Nanobody mutations against a Halomonadaceae phasin domain-containing protein

Target sequence (possibly one domain of the protein): MQDKMMDAFNTQTRQMFEPMRKMNSLMLNNMEKLTQYQLEAMKRYSQMGTERIRSATEIKDAESLRDFGTKQAEMMNELSQQMQEDARVMGEMSLQFKSEMEKLFSEAGQKMSEQATSAVKGEQPAKASSQSSRKN

Starting nanobody: QVQLQESGGGLVQAGGSLRLSCAASGIISDNNLLAWYRQTPGKQRERIAIIYTADFTNYVDSVKGRFTISRDDAKNTMYLQMNSLIPEDTAVYYCNLVNLDSDDPGQFWGRGTQVTVSS

Folding the sequences together gives this model.
Amino acid sequence: MQDKMMDAFNTQTRQMFEPMRKMNSLMLNNMEKLTQYQLEAMKRYSQMGTERIRSATEIKDAESLRDFGTKQAEMMNELSQQMQEDARVMGEMSLQFKSEMEKLFSEAGQKMSEQATSAVKGEQPAKASSQSSRKN
Amino acid sequence: QVQLQESGGGLVQAGGSLRLSCAASGIISDNNLLAWYRQTPGKQRERIAIIYTADFTNYVDSVKGRFTISRDDAKNTMYLQMNSLIPEDTAVYYCNLVNLDSDDPGQFWGRGTQVTVSS
Repeated sequence: MQDKMMDAFNTQTRQMFEPMRKMNSLMLNNMEKLTQYQLEAMKRYSQMGTERIRSATEIKDAESLRDFGTKQAEMMNELSQQMQEDARVMGEMSLQFKSEMEKLFSEAGQKMSEQATSAVKGEQPAKASSQSSRKN
Repeated sequence: QVQLQESGGGLVQAGGSLRLSCAASGIISDNNLLAWYRQTPGKQRERIAIIYTADFTNYVDSVKGRFTISRDDAKNTMYLQMNSLIPEDTAVYYCNLVNLDSDDPGQFWGRGTQVTVSS
């Protein structure tokens, strides 16, 4: 009696915590991926900015001023393009994160439905489904 | 540490094709964002293509439709198929790997391979 109750409790506890742990781990992993990408992008922007400051210290005459202006315009175009591409990449990473979360929710809901079906047939000790899948 | 080695560069006539390969010394995983850059003398290194998953690619306008980036994680290799090459594509091409795993973050570069497109 007591061993069967403990086994049912342990099984239900594992079934509650496993999908929660997987979802938390996935959320953390994806947030960390977005953060690392942002840091890599910030490094690129900082290096471009440092080069523009260095170039400004080299202005000595009309020729070097014209060269600075031309290169400033080129760098502004390159920066704008990189920022647009980075925004697209981060948006696509977020969509992949959403898709992965939806898959986990779907799998957890299917597992809970299969357990409910087995419990109704009397194939296992009764287990309350304490985890409802939340669809995003 | 991941070491990257490019191959497949060389001289090609305009309109021709080349396929660049980038072999990684370590395992390539879904934590890795892979990219190709190119650089001509006197200019900044330009990121021309990225790949995160087989369906997650991005290209700069100057190569869109002509270049295709792909990855084969089983072989730890990334590819750049370059078609319809023009002399403006002449550059040193570098492969790049960014590890997005916060437990082992990093950015790694290959040594580069020269691509020369003659008119």

The site was helical and drew on two stretches of the target, E32 to M48 and K71 to Q96. Many of its residues were charged or polar, with Y37, V89 and M93 among those offering hydrophobic surface. In the starting design, CDR1 and CDR3 met the first stretch, CDR2 lay mainly against the second, and framework R47 formed a salt bridge with target D86.

Residues are numbered sequentially along each chain, not by an antibody scheme. All structures and binding effects were computed, and none was measured. Each mutant was built on and compared with the template, the best design up to that point.

Mutant 1. Consider P105L, in CDR3: predicted affinity fell far below that of the template. P105 had only grazed target Q36, yet with leucine the complex could not be modelled reliably. So small a contact hardly accounts for the loss. Proline restricts the backbone and may have held the loop in a shape that suited the site. The mutation was dropped.

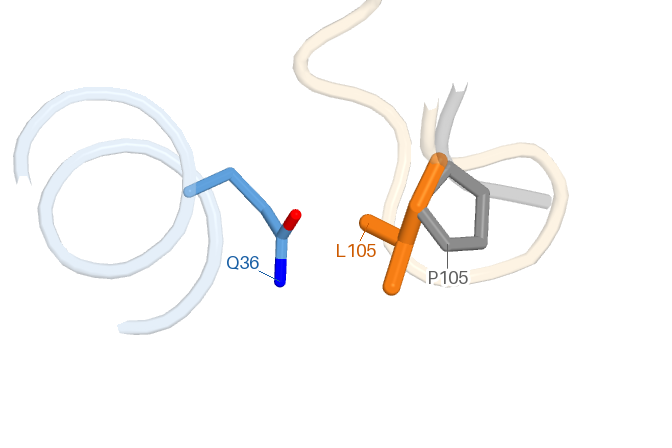
P105L near target Q36, with the old side chain in gray, the new one in orange and target residues in blue. Only one of the repeated predictions is pictured each time, with dashes for its possible hydrogen bonds; some don't hold up in repeat predictions, and the text doesn't count them.

Mutant 2. L100Q, also in CDR3, was expected to weaken binding severely. L100 had rested against target K33, Q36 and Y37, whereas the glutamine mutant found no dependable binding position. An aromatic ring and the aliphatic stems of lysine and glutamine make good neighbors for a hydrocarbon side chain, and a polar amide was probably costly to bury among them. The template was unchanged.

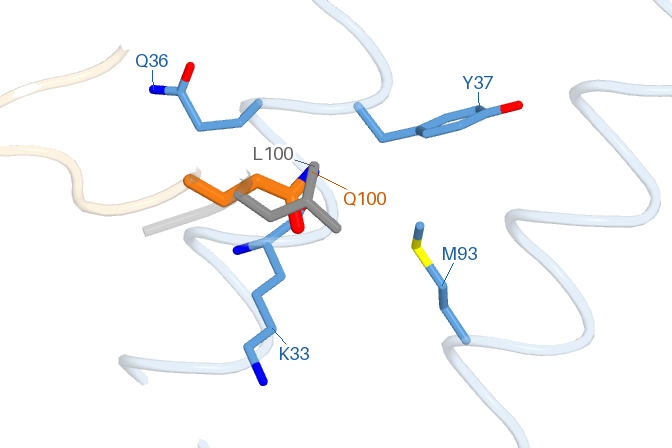
L100Q with target K33, Q36, Y37 and M93.

Mutant 3. The Y52F substitution in CDR2 was neutral with respect to predicted affinity. Y52 had hydrogen-bonded to target K33, and phenylalanine, lacking the hydroxyl, simply leaned on that lysine. Binder K64 also came near the like-charged target R88. The hydrogen bond appeared dispensable while the ring remained. Tyrosine was kept.

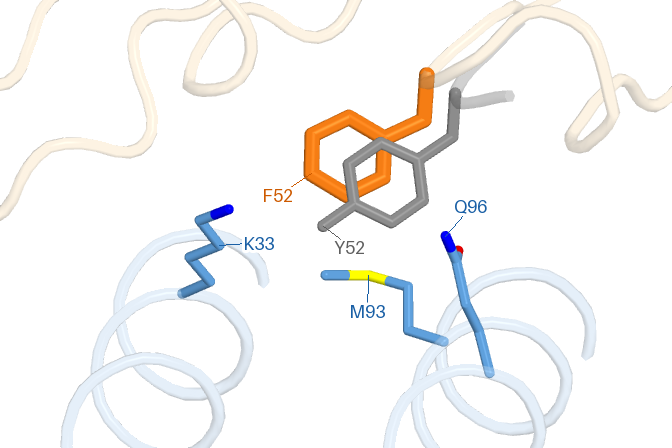
Y52F with target K33, M93 and Q96.

Mutant 4. Here was my read on L100I in CDR3: probably a gain in affinity, going by the model. Isoleucine retained leucine's contacts with target K33, Q36 and Y37 and also reached M93. Binder P105 settled against target Q36, while binder R47 traded its hydrogen bond to target Y37 for backbone-mediated ones with E78 and Q82. Binder Y52 lost its bond to target K33, and binder F56 left target M93. The differently branched hydrocarbon may have filled the patch better, though the rearrangements could also have contributed. This became the template.

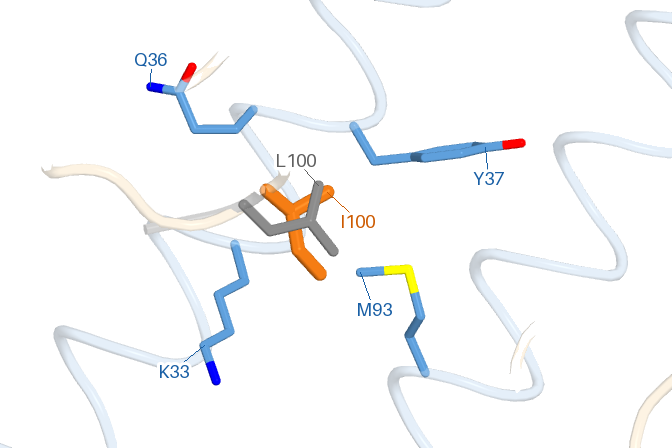
L100I with target K33, Q36, Y37 and M93.

Mutant 5. Consider N58Q in CDR2 together with I100L in CDR3: relative to the template, computed affinity rose. N58 had scarcely reached target E85 and R88. Glutamine, one methylene longer, lay against both and hydrogen-bonded to the E85 backbone and to R88. The restored L100 gave up target M93, while binder F56 gained contact with target R88 and the backbone of binder D30 bonded to target K33. This mutant differed from the starting design only by N58Q, so the advance over that design belonged to glutamine, probably through its longer reach. It became the template, with Q58 and L100.

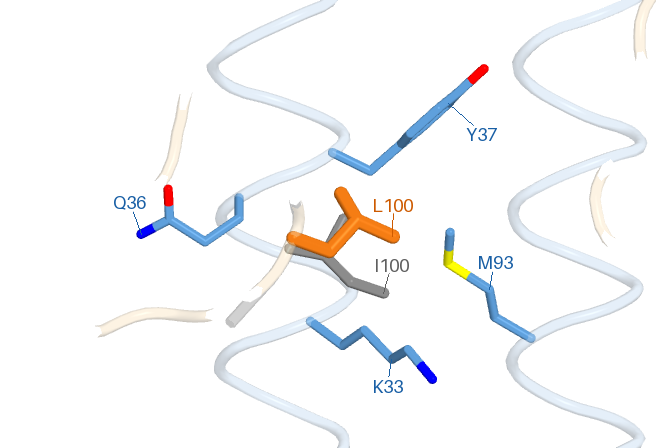
I100L with target K33, Q36, Y37 and M93.

Mutant 6. T53I, in CDR2, was expected to weaken binding. Threonine and isoleucine alike made only glancing contact with target Q96. Elsewhere, binder I50 and Y52 lost contact with target E85 and E92, respectively, although binder R47 regained its bond to target Y37 and binder E46 moved away from the like-charged target E78. The local contacts did not explain the loss, but CDR2 may have sat less snugly. Threonine stayed.

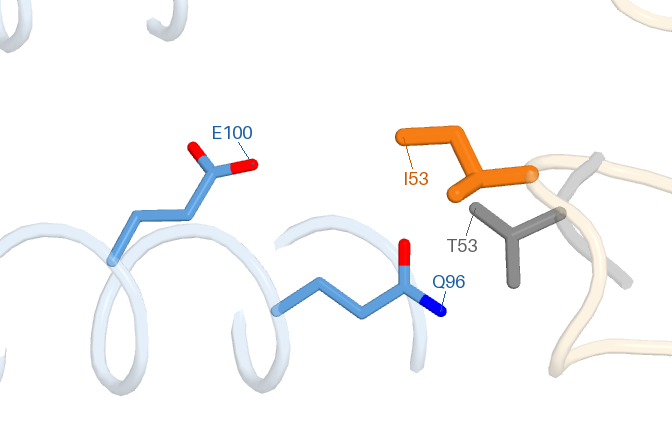
T53I with target Q96 and E100, the old binder laid onto the new pose.

Mutant 7. The paired substitutions Y52G in CDR2 and V98F in CDR3 sharply reduced predicted affinity. In the template, Y52 had covered target E92 and M93, and V98 had sat against target E40. The mutant gave no trustworthy complex. Glycine removed a broad ring and could have loosened the loop, while phenylalanine may have been too large for valine's space. Either could have been responsible, and neither was kept.

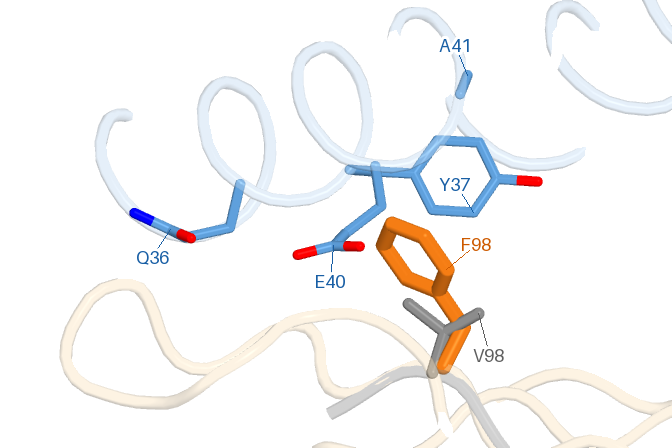
V98F with target Q36, Y37, E40 and A41, the mutant laid onto the earlier design's pose.

Mutant 8. My read on Q107S in CDR3 was a probable gain in modelled affinity. Q107 had made a backbone-mediated hydrogen bond with target E40, whereas serine only brushed that residue. The neighboring binder G106 lost its backbone bond to E40 as well. The contacts therefore did not explain the gain, although a smaller side chain might have let the loop relax. S107 joined Q58 in the template.

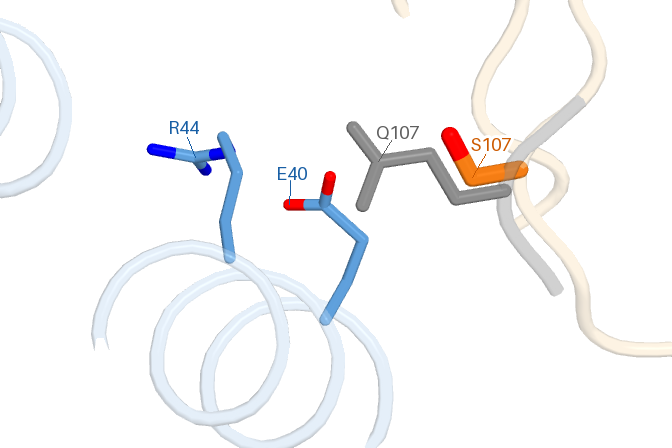
Q107S with target E40 and R44.

Mutant 9. Consider L33R in CDR1 with T53V in CDR2: predicted affinity was greatly lowered. L33 had bridged target Y37 and V89, and T53 had lain at the fringe by target Q96. The mutant could not be placed on the target with confidence. Arginine put a long, charged side chain at a hydrophobic contact, a plausible cause, but valine's share could not be separated. Both mutations were discarded.

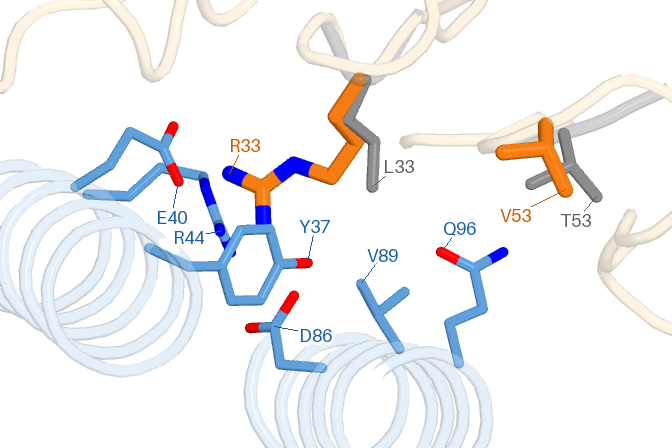
L33R and T53V with target Y37, E40, R44, D86, V89 and Q96, the mutant laid onto the earlier design's pose.

Mutant 10. L33F in CDR1 with T53L in CDR2 was expected to weaken binding greatly. F33 kept leucine's contact with target Y37 but lost V89, and L53 made no consistent contact where threonine had skimmed target Q96. The nanobody shifted, separating binder Q44 from target E78, and binder I50 and Q58 from target E85. The larger ring may have pushed the partners out of register, though T53L could also have played a part. The template stood.

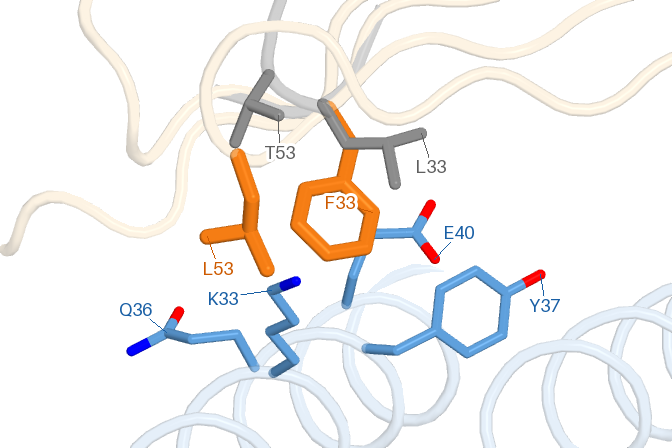
L33F and T53L with target K33, Q36, Y37 and E40, the old binder laid onto the new pose.

Mutant 11. The F56L substitution in CDR2 left computed affinity about the same. Phenylalanine had lain across target R88, V89 and E92. Leucine kept the last two and exchanged R88 for M93 and Q96. Binder I50 moved from target E85 to V89, and binder T53 hydrogen-bonded to target Q96, while binder L33 and Y52 lost target V89 and E92, respectively. Gains and losses seemed to cancel, suggesting that this hydrophobic contact did not require a ring. F56 was retained.

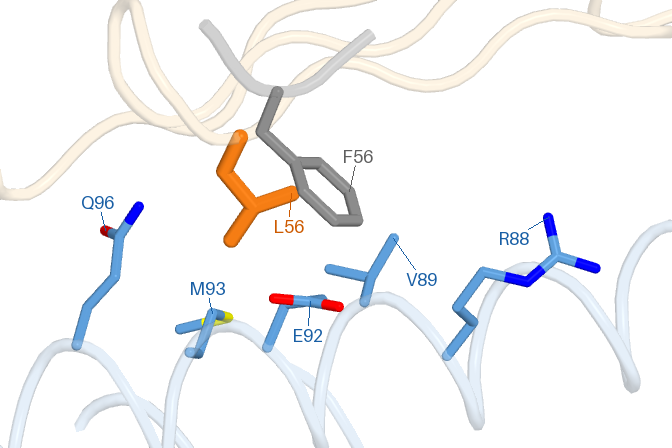
F56L with target R88, V89, E92, M93 and Q96.

Mutant 12. My read on L33F in CDR1 plus L100Y in CDR3 was a probable large loss in predicted affinity. Both leucines had touched target Y37, with L33 also meeting target V89 and L100 meeting target K33 and Q36. No reliable binding arrangement emerged for the mutant. Two added rings may have overcrowded the space around Y37, but neither mutation was tested alone. Both leucines stayed.

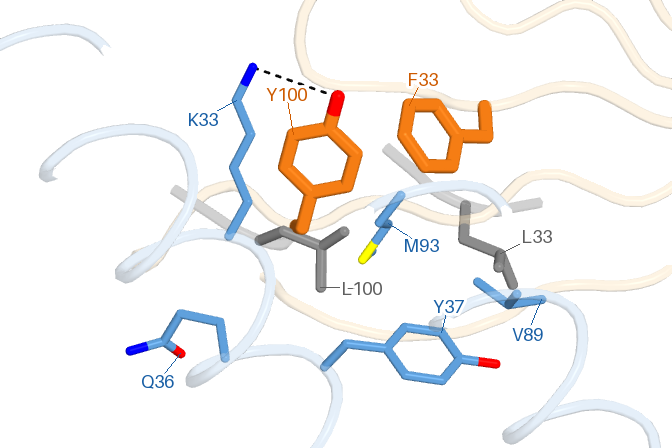
L100Y and L33F with target K33, Q36, Y37, V89 and M93.

Mutant 13. Consider V98H, in CDR3: modelled affinity dropped far below the template's. Histidine kept valine's contact with target E40 and added Y37. Binder L33 lost target V89 and binder Q44 lost target M75, although binder I50 reached V89, binder R47 bonded to target Y37 and binder E46 drew away from target E78. The ring may have wedged the interface apart, which would also fit the V98F double mutant. Valine was kept.

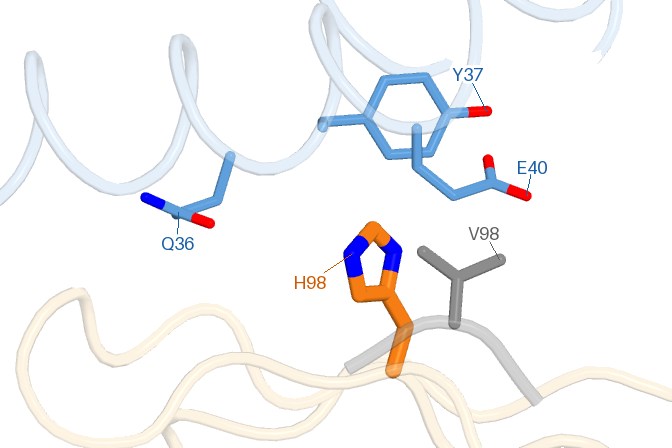
V98H with target Q36, Y37 and E40.

Mutant 14. T53Y, in CDR2, was expected to leave binding as it was. Tyrosine turned threonine's faint contact with target Q96 into a fuller one, while the backbone bond from binder D30 to target K33 disappeared. There was apparently room for a large side chain, so bulk alone was unlikely to explain the earlier result with isoleucine. The template did not change.

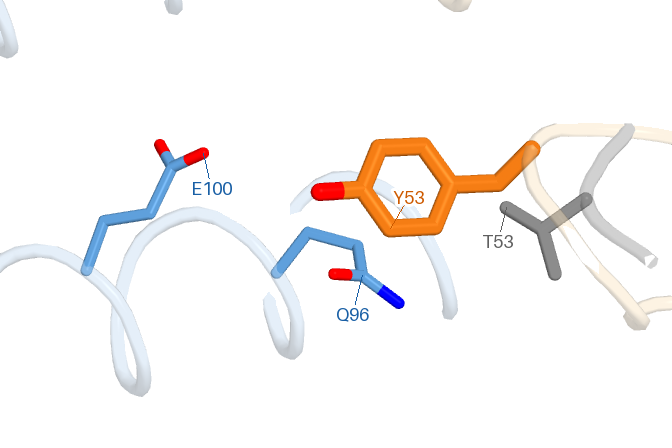
T53Y with target Q96 and E100.

Mutant 15. The substitutions D30Y in CDR1 and S102H in CDR3 were together neutral with respect to predicted affinity. Y30 preserved the hydrogen bond to target K33, as befits a bond made through the backbone. H102 still lay against target E32 but lacked serine's hydrogen bond to it and its contact with target Q36. Both positions seemed tolerant, though opposing effects could have cancelled. Neither mutation was carried forward.

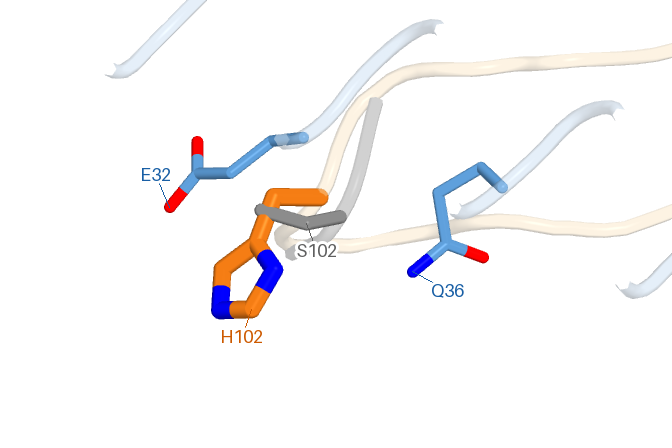
S102H with target E32 and Q36.

The best design overall was mutant 8, carrying N58Q and Q107S. It was predicted to bind far better than the starting nanobody, with moderate confidence in the modelled interface.

Final sequence: QVQLQESGGGLVQAGGSLRLSCAASGIISDNNLLAWYRQTPGKQRERIAIIYTADFTQYVDSVKGRFTISRDDAKNTMYLQMNSLIPEDTAVYYCNLVNLDSDDPGSFWGRGTQVTVSS

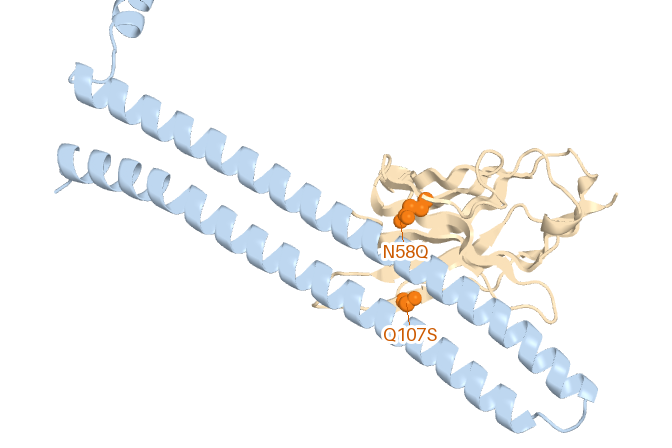
The whole final complex, with the target in pale blue, the binder in pale orange and the side chains that differ from the start as orange spheres.

For this target, the predictions favored compact aliphatic side chains around target Y37 and E40: leucine at binder position 33, valine at 98, and leucine or isoleucine at 100. Every mutant that put a ring, a charge or an amide at these positions fared far worse, although position 33 was only changed in pairs. Along the target's second stretch, they favored glutamine at binder 58 to reach target E85 and R88, and accepted either phenylalanine or leucine at 56 and either tyrosine or phenylalanine at 52. Binder R47, never mutated, supplied salt bridges to target E85 and D86. In CDR3, the predictions preferred proline to leucine at 105 and serine to glutamine at 107. At 53 they accepted threonine or tyrosine, and argued against isoleucine.